# An antibody Fv against the strand and loop surface of IF-1

The surface this antibody Fv covers on its target, translation initiation factor IF-1 2, is made mostly of β-strands and a neighboring loop. The strands present aliphatic side chains, a histidine and an arginine, while the loop displays a proline, a tyrosine and a leucine. Everything said here about binding, structures and outcomes alike, comes from computational prediction and has not been measured.

Target sequence: MAKDDVIQMQGEVIENLPNATFRVKLENGHVVLGHISGKMRMHYIRILPGDKVTVELTPYDLSRARIVFRAK

Starting design: VH: QVQLQQSGPRLVRPSQTLSLTCAISGDSVTNEDYFWSWIRQSPSRGLEWLGRTYYDGGRVDDYAVSVKSRITVNPDTSRNQFTLQLNSVTPEDTALYYCARQAQKRDGRAATFGYWGQGTLVTVSS VL: QSALTQPASVSGSPGQSITISCTGTSSGGVIFSVVSWYQQHPDKAPKVLLYEVSKRPSGVSSRFSGSKSGNTASLTISGLQAEDQADYHCSSLTRWLQTVFGGGTKLTVL

Co-folded model of the target and the binder:
Amino acid sequence: MAKDDVIQMQGEVIENLPNATFRVKLENGHVVLGHISGKMRMHYIRILPGDKVTVELTPYDLSRARIVFRAK
Amino acid sequence: QVQLQQSGPRLVRPSQTLSLTCAISGDSVTNEDYFWSWIRQSPSRGLEWLGRTYYDGGRVDDYAVSVKSRITVNPDTSRNQFTLQLNSVTPEDTALYYCARQAQKRDGRAATFGYWGQGTLVTVSS
Amino acid sequence: QSALTQPASVSGSPGQSITISCTGTSSGGVIFSVVSWYQQHPDKAPKVLLYEVSKRPSGVSSRFSGSKSGNTASLTISGLQAEDQADYHCSSLTRWLQTVFGGGTKLTVL
């Protein structure tokens, strides 16, 4: 995937789902199924509803995103 | 076979609400693979995406920044349709309005509008 | 103002090839890997010609081809035919997941 194919957006977690997945509402109102990055799993980062997160999407699948950062 | 059939008034007075309906056959407004969008076309602005509604475990709406303060797009699951409401219209809202189904995923040609309604020319004037 | 700029019109003779450009502005944030092209005949809704820059849906002639370079996508129609006379629109996503369209190009076949 080319560097310019990654879309980075801010969002808010609205629901925890099974298997370390989350429903995330993005800053433009779009809702995606988020999964946490391997780095965040290795550091045991816990994500709760209301958390502000940064996600990465591909323009080829607008329904899913990778959660790469949780803001404090 | 998916078809989108539009209905609604063709003349709206300034300051009133423009309301249009798009009836869906061959698919469901709750199909989570798709967005249900409104697009308008005018000579001065060409095609302009206005907003969409979709389901992802619940109803979700996204709106173009240019109309976000005035627009609502509503699904109606019992009638399998979705509506556009645009408040406080001015003559600059005169356009040919389309509904369209927009794909979310690569399998469905992500971001593209594969099926369109027939179009409704709406004139805003006194 | 559109984030995508197209020429207002282009013309060609039957049998020729023509190219329609679709260029992003500096502020638009357009993602050119997912540019789509639509053909619109008078009194008809737009119809998809190409998606993801160069992919053709089934039923679309191989005379329609697409490419991109930098901040410009191009639609090429080879072997121009009278029925190709129509309006052509490019579209894509921005980095903010907004859908944008070009201003449209009227193709005249002379």
């Amino acid at each position: 995937m080319a560097k310019d194919d990654v879309i980075q957006m801010q969002g808010e977690v609205i629901e925890n789902l099974p298997n370390a997945t989350f429903r995330v509402k993005l800053e433009n109102g779009h809702v995606v199924l988020g999964h946490i990055s391997g780095k965040m799993r290795m550091h045991y980062i816990r994500i709760l509803p209301g958390d502000k997160v940064t996600v990465e999407l591909t323009p080829y699948d607008l329904s899913r995103a990778r959660i790469v950062f949780r803001a404090k | 076979q998916v078809q989108l059939q539009q209905s609604g008034p063709r003349l709206v007075r300034p300051s009133q609400t423009l309301s249009l309906t798009c009836a869906i056959s061959g698919d469901s407004v709750t199909n989570e693979d798709y967005f249900w969008s409104w697009i308008r076309q005018s000579p001065s602005r060409g095609l302009e995406w206005l907003g969409r509604t979709y389901y992802d475990g619940g109803r979700v709406d996204d709106y173009a920044v240019s109309v976000k303060s005035r627009i609502t797009v509503n699904p109606d699951t019992s009638r399998n349709q979705f509506t556009l409401q645009l408040n406080s219209v001015t003559p600059e809202d005169t356009a040919l309005y389309y509904c369209a189904r927009q794909a979310q995923k690569r399998d469905g040609r992500a971001a593209t509008f594969g099926y369109w309604g027939q179009g409704t020319l709406v004139t805003v004037s006194s | 103002q559109s984030a995508l700029t197209q020429p207002a019109s282009v013309s060609g003779s039957p049998g020729q090839s023509i190219t329609i450009s679709c260029t992003g502005t500096s502020s638009g944030g357009v993602i050119f890997s997912v540019v789509s092209w639509y053909q619109q005949h008078p009194d008809k809704a737009p119809k998809v010609l190409l998606y993801e820059v160069s992919k053709r849906p089934s039923g679309v002639s191989s005379r329609f081809s697409g490419s991109k370079s930098g901040n410009t996508a191009s639609l090429t129609i080879s072997g121009l035919q009278a029925e190709d006379q129509a309006d052509y629109h490019c579209s894509s996503l921005t980095r903010w997941l907004q859908t944008v369209f070009g201003g449209g190009t009227k193709l005249t076949v002379l």

Binder residues carry the prefix H: for the heavy chain or L: for the light chain, and residues without a prefix belong to the target. Numbering is sequential along each chain. Every mutant is made from, and compared with, the best design so far, called the baseline.

## Around Tyr60 and Leu62

The first mutant has isoleucine in place of H:Arg106, a CDR-H3 residue that lies against the target's Tyr60 and shares a backbone-to-backbone hydrogen bond with it. It ranks worse than the baseline. No reliable model of the complex emerges, but a short, β-branched side chain may cover a tyrosine ring less well than the long, flat-tipped arginine.

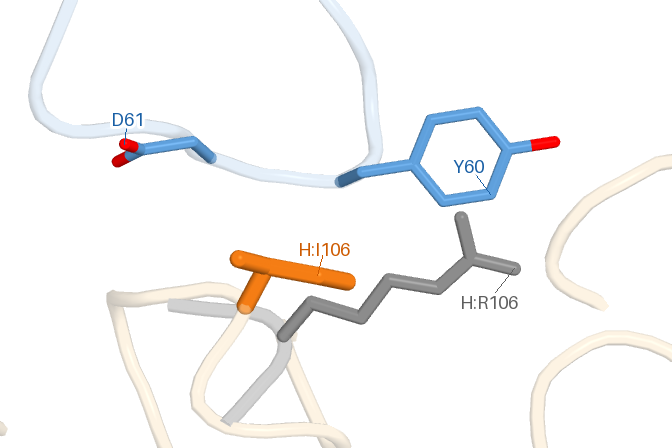
Isoleucine (orange) in place of H:Arg106 (gray), with the target's Tyr60 and Asp61 in blue. In every panel, a dashed line is a polar contact in that particular model; the text follows the consensus of the predictions, so the two can differ.

In CDR-H1, H:Phe35 touches both His30 and Leu62. Arginine in its place is disfavored by the calculation, and the binder's position becomes uncertain. A likely reason is that a flexible, charged group is costly to bury where an aromatic ring meets a leucine.

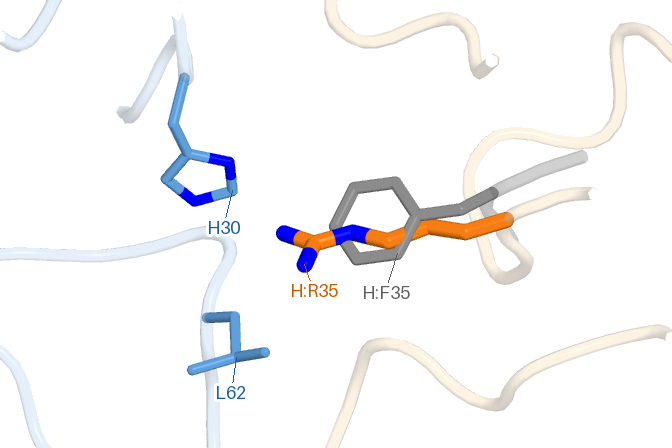
Arginine in place of H:Phe35, beside the target's His30 and Leu62.

Tyrosine in place of H:Arg106 offers a ring where the arginine rests on Tyr60. This mutant scores below the baseline and yields no trustworthy pose. Aromatic rings can stack, but a rigid phenol may be unable to reproduce the reach or charge of arginine.

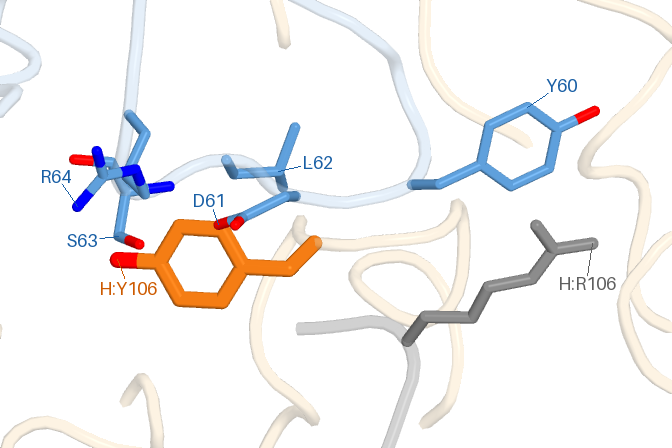
Tyrosine in place of H:Arg106, laid onto the baseline's pose, with target residues Tyr60, Asp61, Leu62, Ser63 and Arg64.

The light chain meets the same loop through L:Val34 of CDR-L1, which sits against Pro59 and Tyr60. With tyrosine in place of this valine, the design ranks worse. Its contacts cannot be assigned with confidence, though crowding by the much larger ring is a reasonable inference.

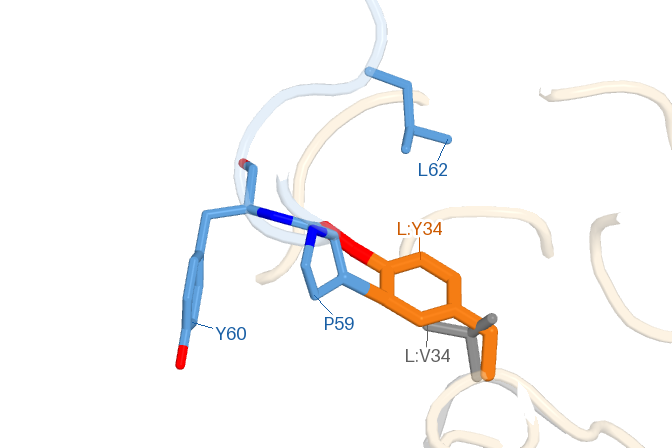
Tyrosine in place of L:Val34, near the target's Pro59, Tyr60 and Leu62.

Methionine in place of L:Val34 brings a flexible, nonpolar chain to that contact with Pro59 and Tyr60. The calculation disfavors it and settles on no clear arrangement of the complex. Hydrophobicity alone seems insufficient, and the site probably suits the compact shape of valine.

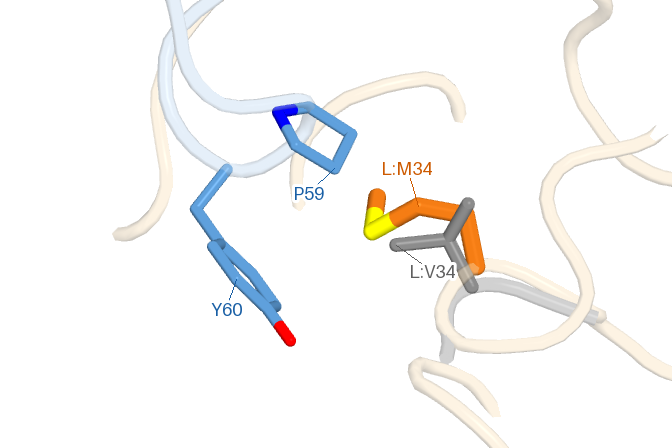
Methionine in place of L:Val34, with the target's Pro59 and Tyr60.

Another neighbor of Tyr60 is H:Ala110 in CDR-H3. The mutant with tryptophan in place of this alanine scores below the baseline. It cannot be placed reliably on the target, perhaps because a position where alanine already reaches the tyrosine leaves little room for an indole.

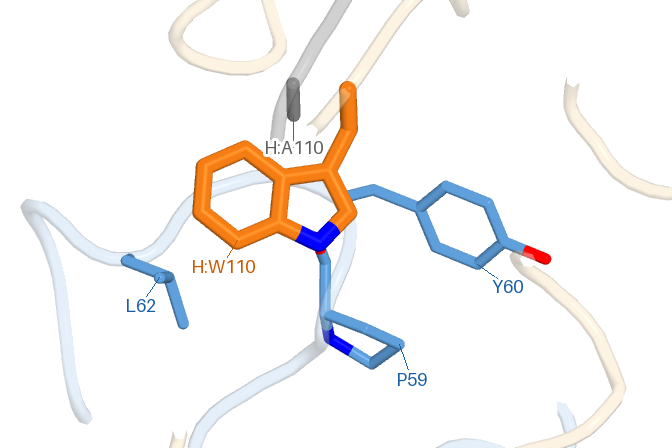
Tryptophan in place of H:Ala110, alongside target residues Pro59, Tyr60 and Leu62.

## The strands bearing Arg23 and Met9

H:Gly57 in CDR-H2 only grazes Arg23. With histidine in its place, the design ranks about level with the baseline, and the substitution is not kept. The new ring does lie against Arg23, so an added contact need not bring a predicted gain. Any benefit may be offset by the loss of glycine's backbone freedom.

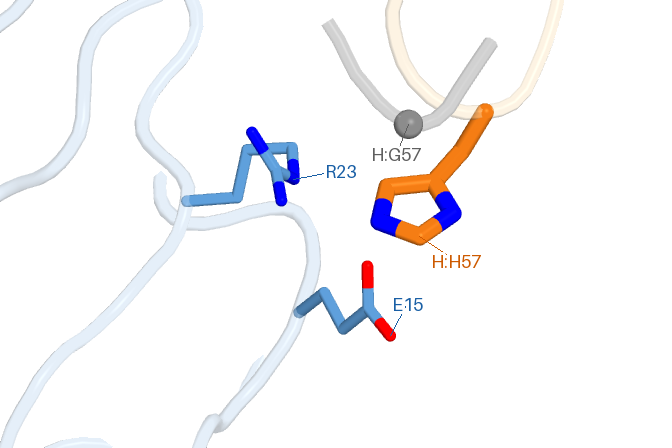
Histidine in place of H:Gly57, with the target's Glu15 and Arg23.

Asparagine in place of L:Leu97 alters a CDR-L3 residue that nestles among Ile7, Met9 and His30. The mutant ranks worse, and its binding mode is unresolved. Asparagine is not far from leucine in size, which suggests that the trouble lies in bringing a polar amide to a largely nonpolar patch.

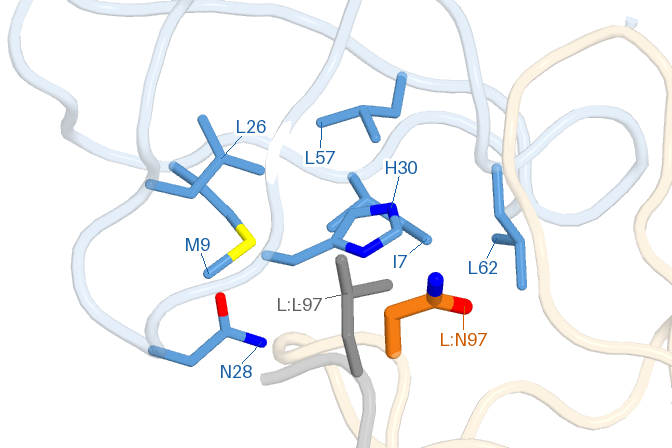
Asparagine in place of L:Leu97, laid onto the baseline's pose, among target residues Ile7, Met9, Leu26, Asn28, His30, Leu57 and Leu62.

H:Asp56 in CDR-H2 forms a salt bridge with Arg23 and also hydrogen-bonds to it through its own backbone. Leucine in place of this aspartate scores above the baseline. The salt bridge is gone, but the backbone bond survives, and the leucine settles against Val32 and Ser63. An exposed ion pair often yields little once the cost of displacing water is paid, so nonpolar contact is plausibly worth more here. The H:Leu56 mutant becomes the baseline.

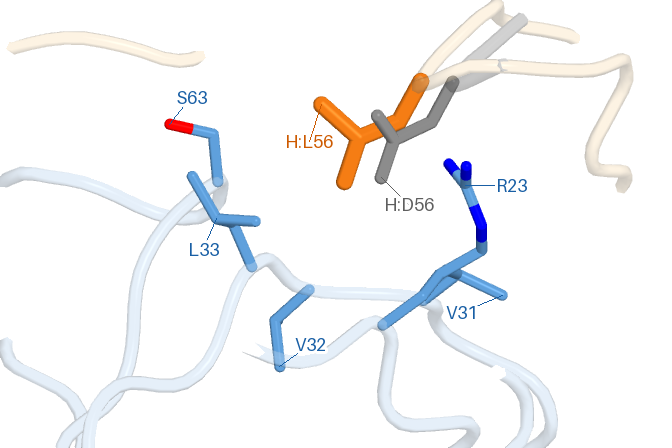
Leucine in place of H:Asp56, with the target's Arg23, Val31, Val32, Leu33 and Ser63.

In this baseline, L:Leu97 contacts Met9, His30 and Leu57. Serine in its place ranks far worse, and no dependable structure results. Being both small and polar, serine presumably leaves the patch uncovered. Together with the asparagine result, this points to a need for nonpolar bulk.

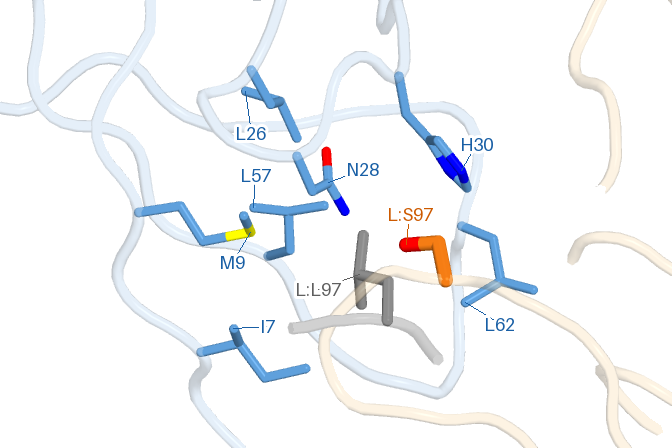
Serine in place of L:Leu97, among target residues Ile7, Met9, Leu26, Asn28, His30, Leu57 and Leu62.

## The heavy chain at Leu62 and His30

Lysine in place of H:Gln104 changes a CDR-H3 residue whose main chain hydrogen-bonds to that of Leu62. The calculation favors this mutant. The backbone bond is unchanged, while in the light chain L:Trp96 gains contacts with Met9 and Glu27. A small shift in how the Fv sits may be responsible, since the local contacts do not explain the gain. H:Lys104 joins H:Leu56 in the baseline.

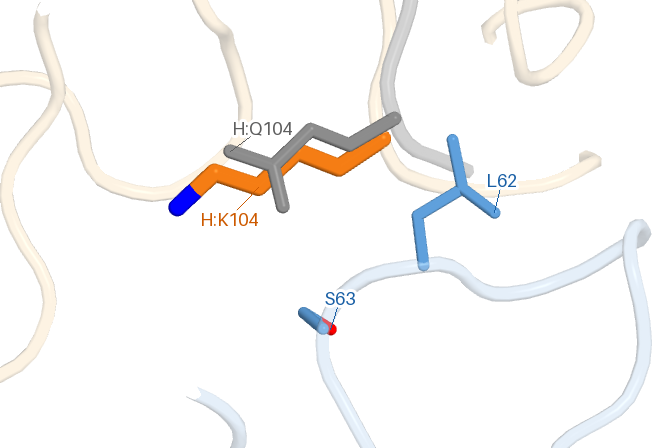
Lysine in place of H:Gln104, beside the target's Leu62 and Ser63.

Tyrosine in place of H:Phe35 adds a hydroxyl to the ring that touches His30 and Leu62. The ranking is essentially unchanged, and phenylalanine stays. Tyrosine preserves those contacts and adds a hydrogen bond to His30, which may merely replace one to water. Set beside the arginine mutant, this suggests that the ring is the useful feature.

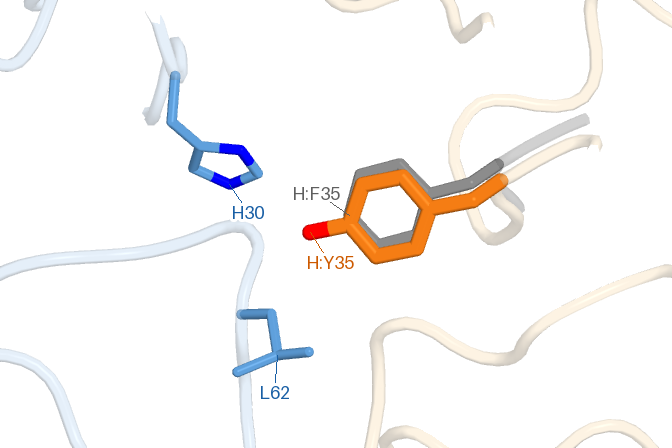
Tyrosine in place of H:Phe35, with the target's His30 and Leu62.

H:Tyr54 in CDR-H2 leans on His30 and hydrogen-bonds to it and to the backbone of Val31. With threonine in its place, the design scores far below the baseline. Threonine makes no consistent contact with the target, and nearby H:Leu56, which touches Val31 in the current baseline, trades that contact for Ser63. Although threonine also bears a hydroxyl, it is apparently too short to deliver it to the same partners.

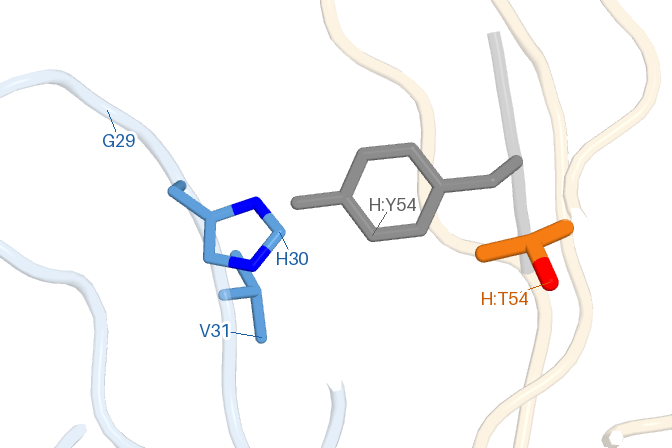
Threonine in place of H:Tyr54, with target residues Gly29, His30 and Val31.

## Beside Ile7 and His30

In CDR-L1, L:Ile31 lies against Asp5, Ile7 and Pro59. Glutamine in its place is neither favored nor disfavored, so the baseline stands. The glutamine retains the contacts with Ile7 and Pro59 but not Asp5, and elsewhere a hydrogen bond from H:Asp62 to His30 disappears. Its methylene groups may provide enough nonpolar surface to stand in for isoleucine.

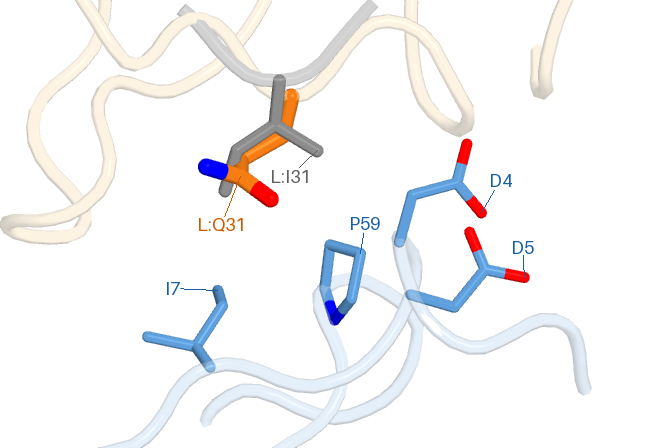
Glutamine in place of L:Ile31, near the target's Asp4, Asp5, Ile7 and Pro59.

Glutamate in place of H:Arg52 reverses the charge of a CDR-H2 residue that only brushes His30. This mutant ranks worse. Glutamate's contact with His30 is just as marginal, while L:Trp96 loses touch with Met9. The direct contacts leave the result unexplained, but the arginine may help to organize the binder's own loops or to balance nearby charges.

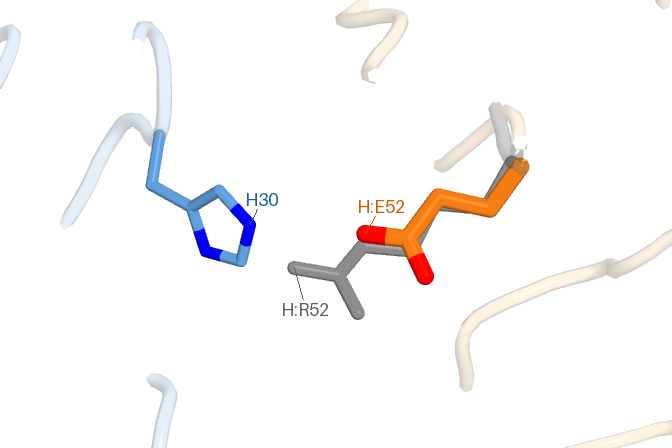
Glutamate in place of H:Arg52, with the target's His30.

## The Pro59 and Tyr60 loop

Tyrosine in place of L:Val34, the neighbor of Pro59 and Tyr60, is now tested in the baseline carrying H:Leu56 and H:Lys104. It scores far below that baseline. The tyrosine lies against Met1 and Leu62 instead of the valine's partners. H:Ala110 moves from Tyr60 to Leu62, L:Glu52 loses Tyr60, L:Ile31 loses Pro59, and H:Leu56 picks up Ser63. An oversized side chain appears to pry the target loop away from its neighbors, a reading that also fits the earlier tyrosine and methionine mutants.

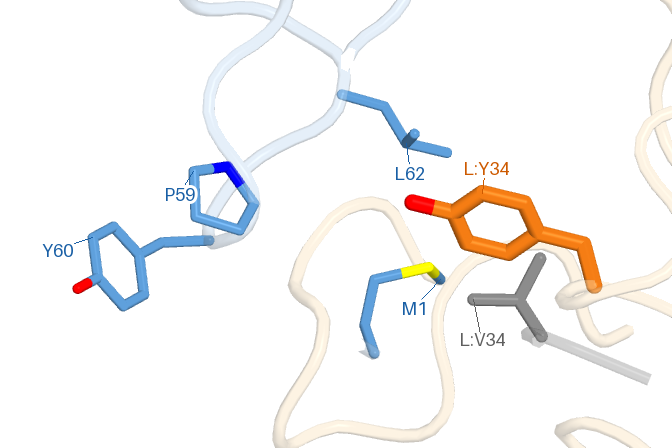
Tyrosine in place of L:Val34, with target residues Met1, Pro59, Tyr60 and Leu62.

The same baseline receives isoleucine in place of H:Arg106, which still rests on Tyr60 and bonds to its backbone. The calculation strongly disfavors the substitution. Yet isoleucine keeps both the hydrogen bond and the contact with Tyr60, so the pattern of contacts does not account for the drop. Every replacement tried here removes a positive charge and a long, flexible chain, and either could matter beside Tyr60 and the acidic Asp61.

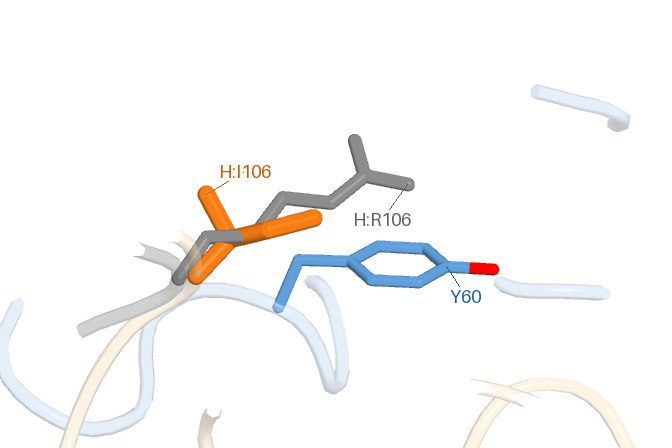
Isoleucine in place of H:Arg106, beside the target's Tyr60.

## The strand at Val31

Alanine in place of H:Val60 trims a CDR-H2 side chain that touches the target's Val31. The mutant ranks better and becomes the baseline. Alanine still reaches Val31, while H:Leu56 shifts from Val31 to Ser63, H:Asp62 comes to rest against His30, and L:Leu93 gains contact with Pro59. The smaller side chain may let the Fv sit closer, with effects that extend to both chains.

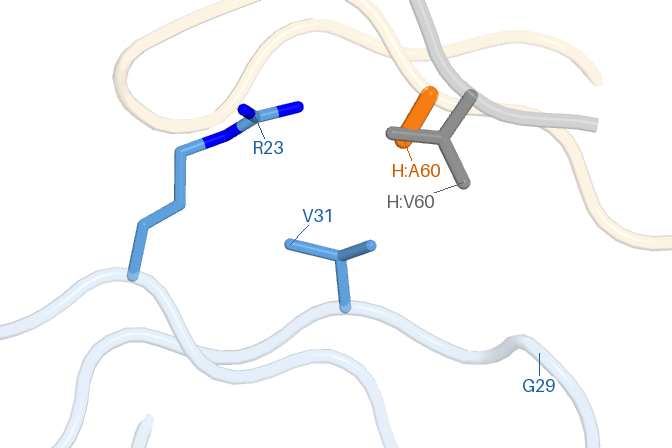
Alanine in place of H:Val60, with the target's Arg23, Gly29 and Val31.

## The interface as a whole

The best design overall combines leucine in place of H:Asp56, lysine in place of H:Gln104 and alanine in place of H:Val60, with the light chain unchanged. It ranks far better than the starting design, and its interface is predicted with confidence.

Final design: VH: QVQLQQSGPRLVRPSQTLSLTCAISGDSVTNEDYFWSWIRQSPSRGLEWLGRTYYLGGRADDYAVSVKSRITVNPDTSRNQFTLQLNSVTPEDTALYYCARQAKKRDGRAATFGYWGQGTLVTVSS VL: QSALTQPASVSGSPGQSITISCTGTSSGGVIFSVVSWYQQHPDKAPKVLLYEVSKRPSGVSSRFSGSKSGNTASLTISGLQAEDQADYHCSSLTRWLQTVFGGGTKLTVL

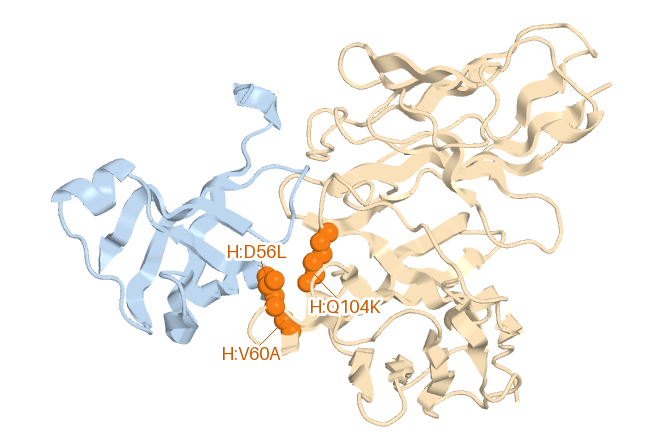
The whole final complex, with the target in pale blue, the binder in pale orange and the side chains that differ from the start as orange spheres.

Around the target loop from Pro59 to Ser63, the predictions favor a close fit supported by main-chain hydrogen bonds from CDR-H3. They prefer arginine at H:106 to isoleucine or tyrosine, and lysine at H:104 to glutamine. The flanking positions are best kept compact, with valine at L:34 and alanine at H:110, as every larger residue tried there is disfavored.

On the strands, the predictions favor aromatic rings around His30: tyrosine at H:54, for its reach and hydrogen bonding, and either phenylalanine or tyrosine at H:35. Leucine suits both L:97, by Met9 and Leu57, and H:56, by Val32, where it is preferred even to a salt-bridging aspartate. Opposite Val31, a small alanine is preferred at H:60. Histidine at H:57 and glutamine at L:31 are tolerated without benefit.

The changes to avoid, on this evidence, are added bulk beside Pro59 and Tyr60, polar residues at L:97, a charged chain in place of the ring at H:35, a short side chain at H:54, loss of the arginine at H:106 and charge reversal at H:52. For predicted binding to this surface, well-fitted nonpolar and aromatic side chains around preserved backbone hydrogen bonds appear to count for more than simply adding contacts.